The target is an RNA-binding protein from unclassified Elusimicrobiota, possibly a single domain of it.

Target sequence: MAITPGSDVIEFLKKKLGLDEKIMVLPAVWEKVLGPLAAGAEITGIKSGQLLVDVVSSAHFQEITLRRREIINKINQHFGRERVVRDIKIRIKQTEA

Starting nanobody, numbered sequentially along its chain: QVQLVESGGGLVQAGGSLRLSCAASGRTSLIVILGWFRQAPGKEREFVAAIIRLVSDTYYADSVKGRFTISRDNAKNTVYLQMNSLKPEDTAVYYCAAIAAGPKDLTRPESYDYWGQGTQVTVSS

Computed backbone of the complex, before any changes:
């Protein structure tokens, strides 16, 4: 028998990857949708469809807020009919000095 | 580029506990899975635990279930492995590893794009 630390994990992942596969590509989709804006806007999590985003400046905050509906729609278009992202919650990341 | 740095290894008595840390730096926004592997001398590198960064779902090898807990601190770009009820067979070099973008088998070392240098854990009887 091939080695099995993880054989049950492999089978569990195969079942779950249909859903988790979408989550695993979300960072790449984010960069594609935002283009250059993504350099100052990092996704940090997703909870119940709310995408959590840290931005480096108020300019990034304003731009994403203005484009919020467009960004959500474009992200979800990568996933067909599934509404993976329902909302974006944005936090400006404080600089230390 | 992503850099991973492990810490927290050491010598501990059987039945004891250790907490390993893995600090990630660089382009961490593309990381989708953070995991721990271990390798004892003369053995293959073995999957221990993994966490999906954005949703915090966790996965464990059967040999560590109930004893080890993987967690993360998003504010510090750090993932942890809490190891309780340690046994001599847990003795190994523990590696932090990361998968960037795309679905992959998280239990296979070949799936991981970035690796730390390892931290030694030694459990004495």
């Amino acid at each position: 028998m091939a080695i099995t630390p993880g054989s049950d994990v492999i089978e569990f992942l195969k079942k779950k990857l249909g859903l988790d596969e979408k989550i695993m590509v979300l960072p790449a989709v984010w960069e594609k949708v935002l283009g250059p804006l993504a350099a100052g806007a990092e996704i940090t999590g997703i909870k119940s469809g709310q995408l959590l985003v840290d931005v480096v400046s108020s300019a990034h905050f304003q731009e994403i807020t203005l484009r919020r509906r467009e960004i959500i729609n474009k992200i979800n278009q990568h996933f067909g009919r599934e509404r993976v992202v329902r909302d974006i919650k944005i936090r400006i990341k404080q600089t230390e000095a | 580029q992503v850099q991973l740095v492990e810490s927290g290894g050491g010598l501990v008595q059987a039945g004891g506990s250790l907490r390993l840390s893995c600090a990630a730096s660089g382009r961490t926004s593309l990381i989708v899975i953070l995991g721990w592997f271990r390798q004892a001398p003369g053995k293959e590198r073995e999957f221990v635990a993994a966490i999906i960064r954005l949703v915090s779902d966790t996965y464990y090898a059967d040999s560590v279930k109930g004893r080890f807990t993987i967690s993360r601190d998003n504010a510090k770009n750090t993932v942890y492995l809490q190891m309780n009820s340690l046994k001599p067979e847990d003795t190994a070099v523990y590696y932090c590893a990361a998968i960037a973008a795309g679905p992959k088998d998280l239990t296979r070392p070949e799936s991981y794009d970035y690796w730390g240098q390892g931290t030694q854990v030694t459990v004495s009887s």

All structures and effects on binding described here come from computation, and none has been measured.

The first candidate carries T28I + V32A + L54Y + Y59K. In the starting nanobody, T28 grazes target E42, V32 rests on target M24 and P27, and Y59 contacts target L13 and D20. L54, in CDR2, nestles among target I23, L26, P27 and I43 to G45, forming a backbone hydrogen bond with target I46. Predicted affinity falls sharply, and the start remains the incumbent. No reliable complex emerges, so no single mutation can be blamed.

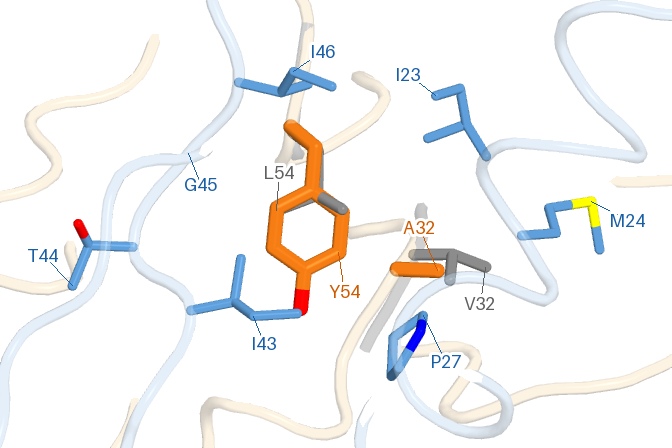
L54Y and V32A near target I23, M24, P27 and I43 to I46, with old side chains gray, new ones orange and target residues blue. Here and below, any dashes link polar atoms that lie close in one sampled model; the discussion ignores those that don't recur across predictions.

S29G + S56G removes two serines, the first lying against target E42 and the second lacking a stable partner. Predicted affinity rises, and this candidate becomes the incumbent. G29 only brushes the target and G56 stays free, but the pose shifts, bringing binder P103 onto target V25. Glycine's flexibility may let the loops settle differently.

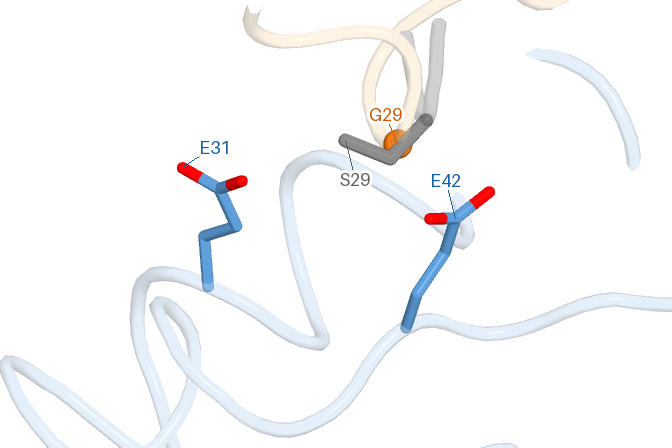
S29G beside target E31 and E42.

R27F + I52Q replaces a CDR1 arginine salt-bridged to target E31 and a CDR2 isoleucine resting on target L19. Predicted affinity is lower, and neither mutation is kept. F27 finds no partner, while Q52 merely skims target I23 and M24. Losing the charge pair, the nonpolar contact or both probably outweighs the hydrogen bonds gained elsewhere.

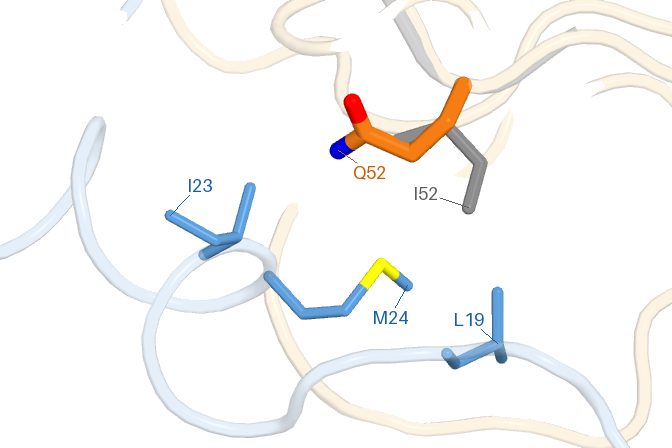
I52Q with target L19, I23 and M24.

In V32M + I52W + Y59E + P103Y, the original V32 touches target M24 and P27, I52 and Y59 touch target L19, and P103 touches target E21, M24 and V25. Predicted affinity drops steeply, and the incumbent stands. The complex cannot be placed with confidence, perhaps because three larger side chains crowd the interface.

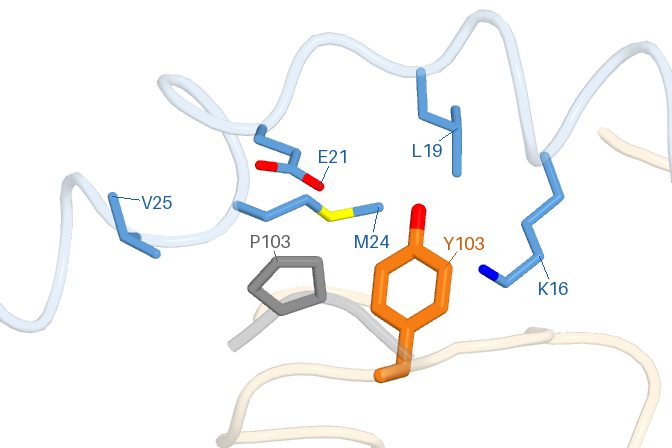
P103Y, laid onto the earlier design's pose, near target L19, E21, M24 and V25.

The next candidate is L34Y + V55I + P103I + L106P. Binder L34 has no lasting contact, V55 meets target I23, P103 covers target E21, M24 and V25, and L106 grazes target L19. Predicted affinity is higher, and all four are carried forward. Y34 remains unengaged and I55 keeps its partner, while I103 adds target I10 and P106 settles on target L17 and L19. Broader hydrophobic coverage by CDR3 is a plausible cause, though no mutation is tested alone.

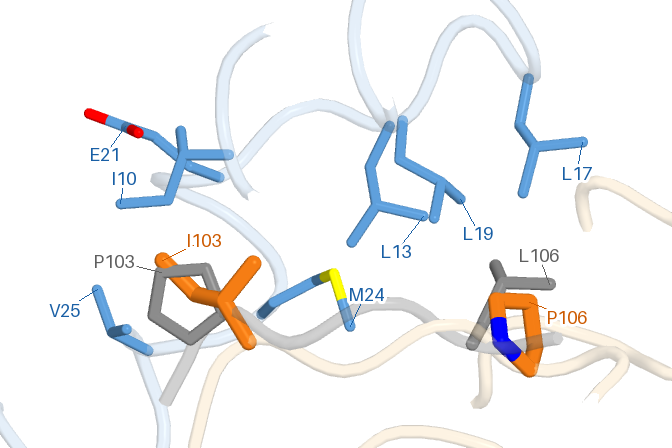
P103I and L106P among target I10, L13, L17, L19, E21, M24 and V25.

L54F changes the leucine lying against target L26, P27 and I43 to G45 and hydrogen-bonded to target I46. Predicted affinity falls, so leucine stays. The phenylalanine retains only target P27, I43 and G45 and loses the backbone bond, suggesting that a rigid ring fits poorly between helix and strand.

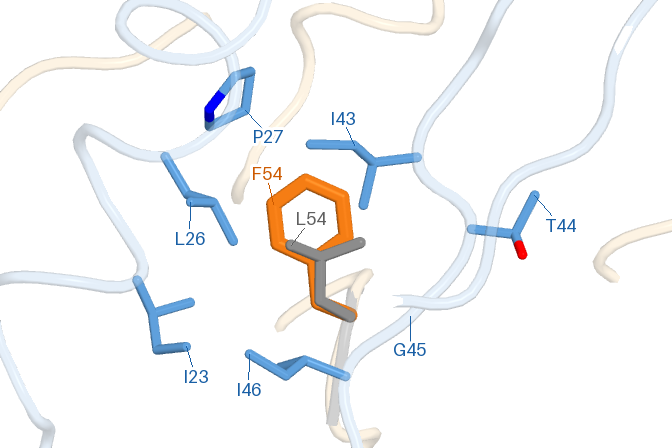
L54F with target I23, L26, P27 and I43 to I46.

R27G + T28K + G29V + L30R rewrites part of CDR1. Here R27 pairs with target E31, L30 leans on that same glutamate, T28 hydrogen-bonds to target E42, and G29 brushes target P27 and E42. Predicted affinity is far lower, and the candidate is discarded. It has no dependable pose; evidently, adding positive residues near these glutamates is not enough to offset the changes.

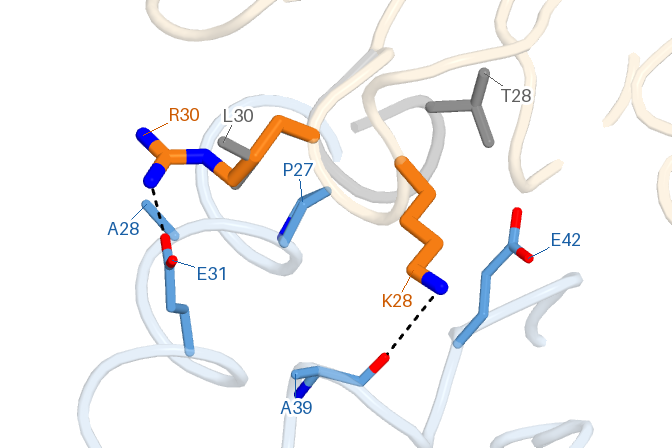
L30R and T28K near target P27, A28, E31 and E42.

L30I + L54Y + I55K + G102Y alters all three loops: L30 on target E31, L54 between the target's helix and strand, I55 on target I23, and G102 just touching target M24. Predicted affinity falls heavily, leaving the incumbent in place. No credible binding mode is found. A ring at binder position 54 is suspect, given L54F, but the other mutations may contribute.

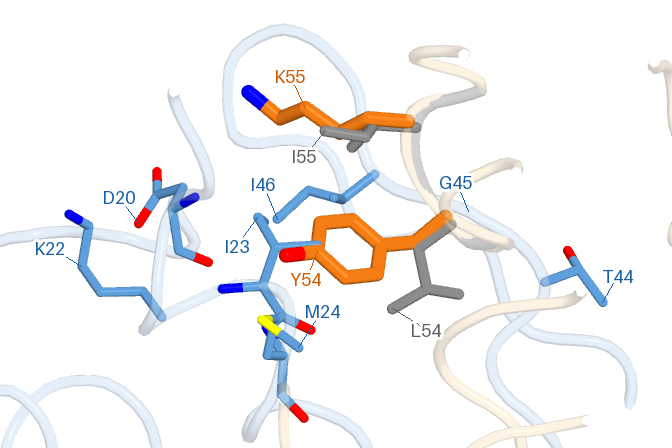
L54Y and I55K, laid onto the earlier design's pose, near target I23, M24 and T44 to I46.

A100K lengthens a CDR3 residue with no steady target contact. Predicted affinity rises, giving a new incumbent. The lysine also lacks a partner, but binder L30 gains target P27 and A28, and binder A101 reaches target A28, while framework N74 loses a hydrogen bond. The benefit appears indirect, possibly through loop positioning.

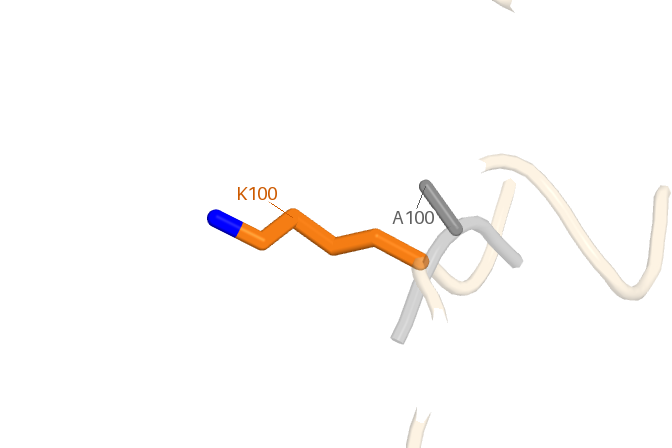
A100K, with no target residue close enough to be drawn.

L54F is then tried in this background, where the leucine has its earlier contacts and also touches target I23. This time predicted affinity is much lower, and leucine is again retained. The ring reaches only target P27, I43 and G45, without the bond to target I46, which reinforces the inference of a poor fit.

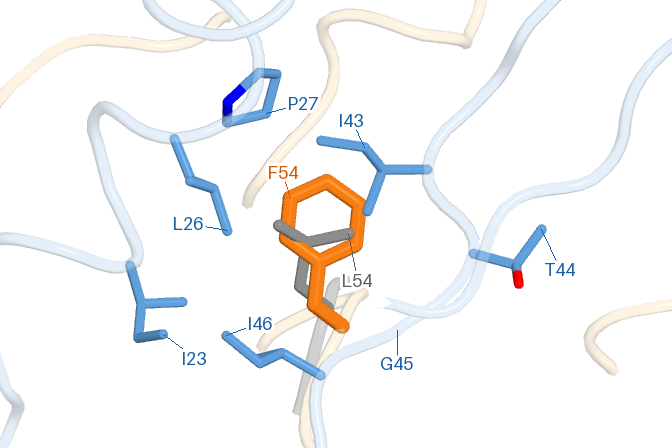
L54F in the A100K background, with target I23, L26, P27 and I43 to I46.

G102R replaces a glycine whose backbone now hydrogen-bonds to that of target M24. Predicted affinity falls steeply, and the glycine stays. The arginine hardly touches target M24, and the pose shifts, separating binder I52 and Y59 from target L19 and L17. The close backbone approach probably leaves little room for a large side chain.

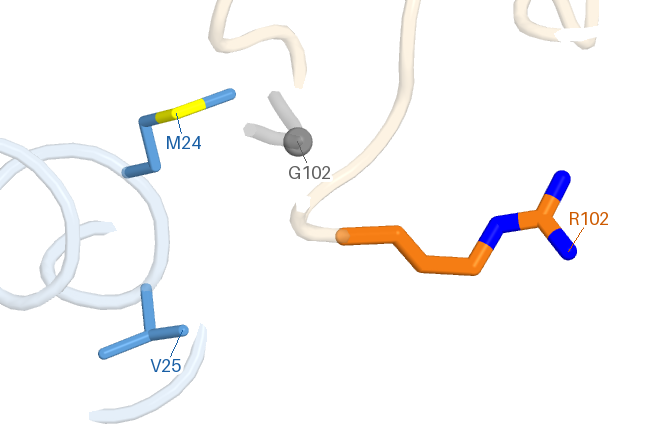
G102R beside target M24 and V25.

In V32P + I55L + Y59V + D105T, the affected residues are V32 on target M24 and P27, I55 on target I23, Y59 hydrogen-bonded to and resting on target L17, and D105 on target F12. Predicted affinity is far lower, and none is adopted. With no trustworthy pose, the contacts cannot explain the result.

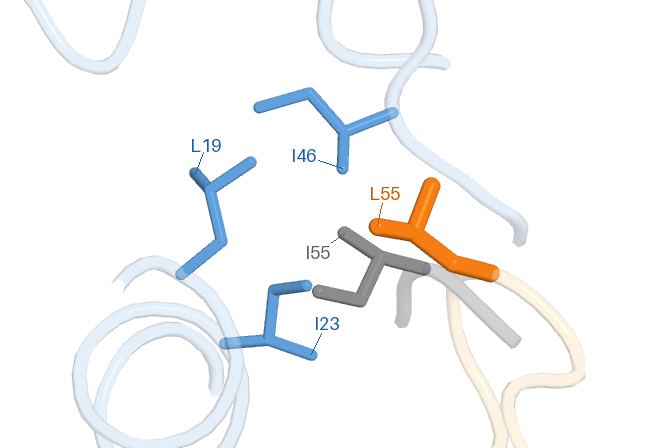
I55L near target L19, I23 and I46.

I33V trims a CDR1 side chain that lies against target M24. Predicted affinity rises, and the valine joins the incumbent. It barely reaches the methionine, so the contacts do not account for the gain.

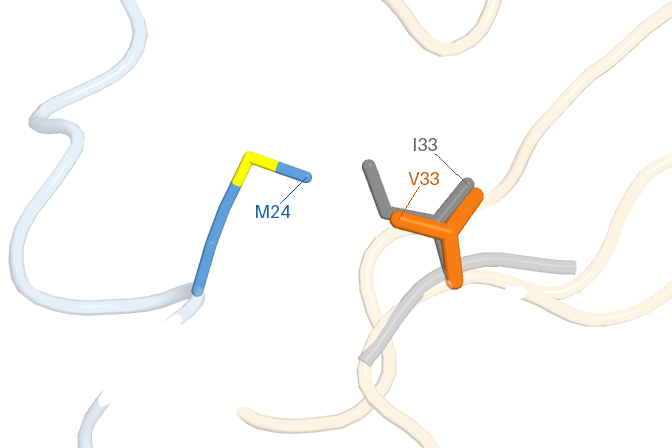
I33V beside target M24.

I103Y changes the CDR3 residue spanning target V9, I10, E21 and V25. The candidate has lower predicted affinity and is set aside. Tyrosine keeps three of these partners but loses target V9, so this largely nonpolar patch may suit a branched aliphatic chain better than a hydroxyl-bearing ring.

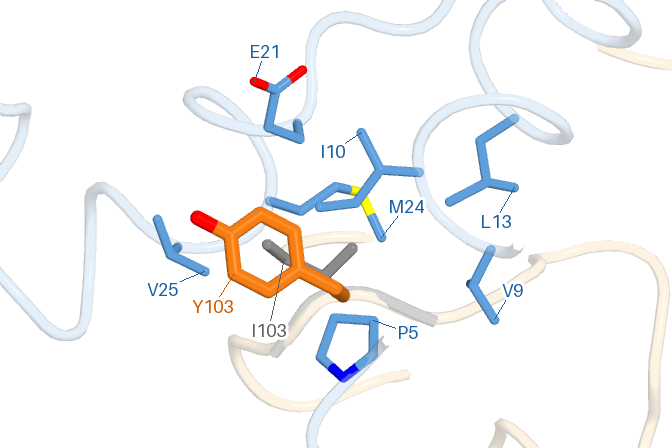
I103Y among target V9, I10, L13, E21, M24 and V25.

L54I + Y59N alters the leucine wedged against the target's strand and the tyrosine bound to target L17. Predicted affinity falls a long way, and both originals stay. In a shifted pose, I54 touches only target I23, I43 and T44 and lacks the backbone bond, while N59 makes no steady contact. Either the earlier branching of isoleucine or the short reach of asparagine could be responsible.

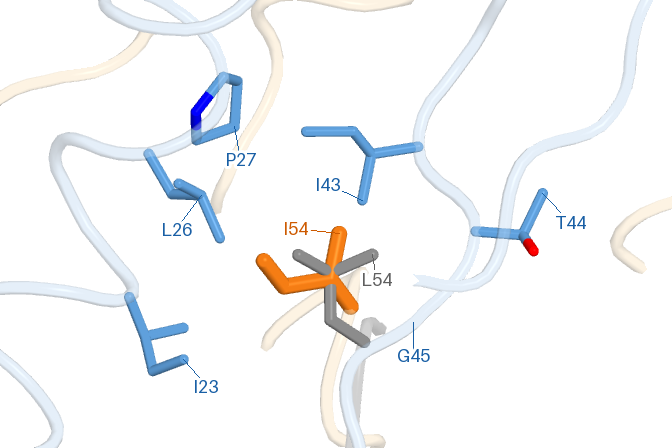
L54I with target I23, L26, P27 and I43 to G45.

V33D puts a charge where valine lightly touches target M24. Predicted affinity is much lower, so valine remains. The aspartate has no partner, and binder L30 loses target A28. A carboxylate is probably costly to shield from water in this nonpolar setting.

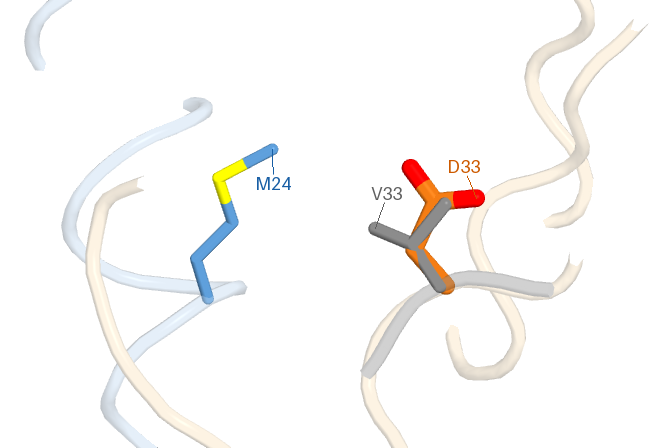
V33D near target M24.

T28S removes a methyl group from a residue at the fringe of target E42. Predicted affinity is essentially unchanged, and the incumbent keeps its threonine. Serine makes the same faint contact, suggesting that the methyl matters little.

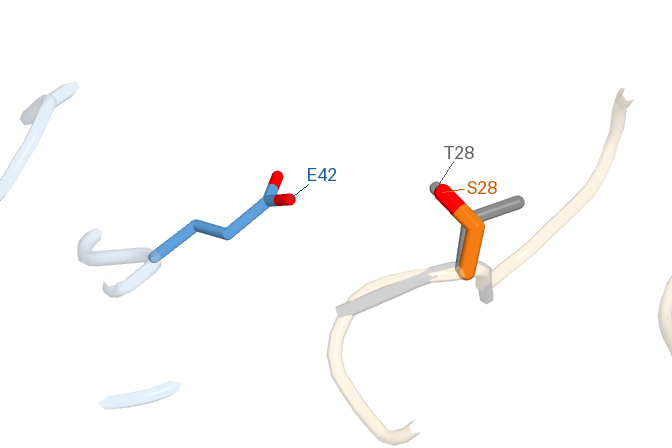
T28S beside target E42.

R27E + L30Q + Y59N + P106I affects the salt bridge from R27 to target E31, the packing of L30 on target P27, A28 and E31, and the contacts of Y59 and P106 with target L17. Predicted affinity falls sharply, and the candidate is rejected. The pose moves, E27 and N59 disengage, and Q30 and I106 only graze target E31 and M24, respectively. Charge reversal and lost hydrophobic packing are both likely contributors.

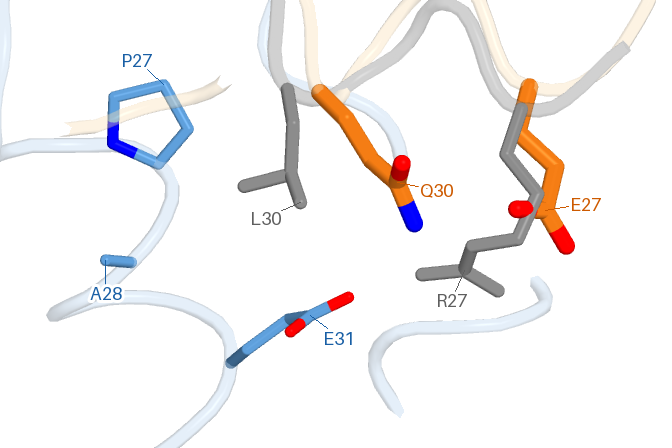
L30Q and R27E near target P27, A28 and E31.

The best design overall carries S29G + I33V + L34Y + V55I + S56G + A100K + P103I + L106P. Its modelled interface is confident, and its predicted affinity is far higher than that of the start.

Final sequence: QVQLVESGGGLVQAGGSLRLSCAASGRTGLIVVYGWFRQAPGKEREFVAAIIRLIGDTYYADSVKGRFTISRDNAKNTVYLQMNSLKPEDTAVYYCAAIKAGIKDPTRPESYDYWGQGTQVTVSS

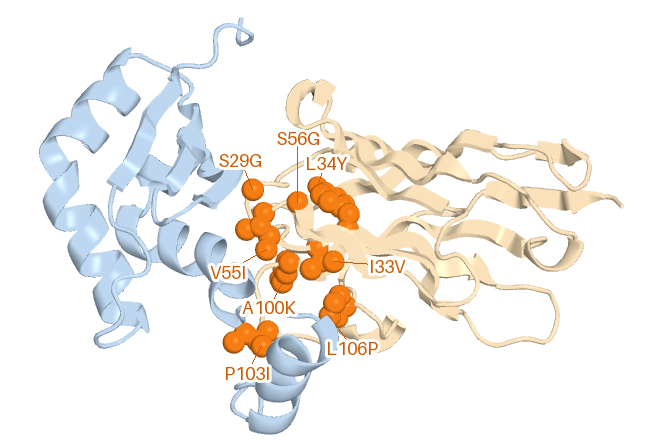
The final complex, with the target pale blue, the binder pale orange and side chains that differ from the start as orange spheres.

Against this target, the predictions favor closely fitted aliphatic side chains supported by backbone hydrogen bonds. The clearest preferences are leucine at binder position 54, between the target's helix and strand and bonded to target I46; glycine at 102, against target M24; isoleucine at 103, over target V9, I10, E21 and V25; and a small nonpolar residue at 33.

With less direct evidence, they favor keeping binder L30 and V32 around target P27, I52 and I55 on target L19 and I23, and Y59 and P106 on target L17, with D105 beside target F12. Binder R27 and R53 complement target E31 and E42. Glycines at binder positions 29 and 56, taken together, and lysine at 100 seem to help indirectly. The changes to avoid, by these predictions, are aromatic rings at 54 or 103, a bulky residue at 102 and a negative charge at 33. Replacing several established contacts at once is also risky, as it often leaves no recognizable binding mode.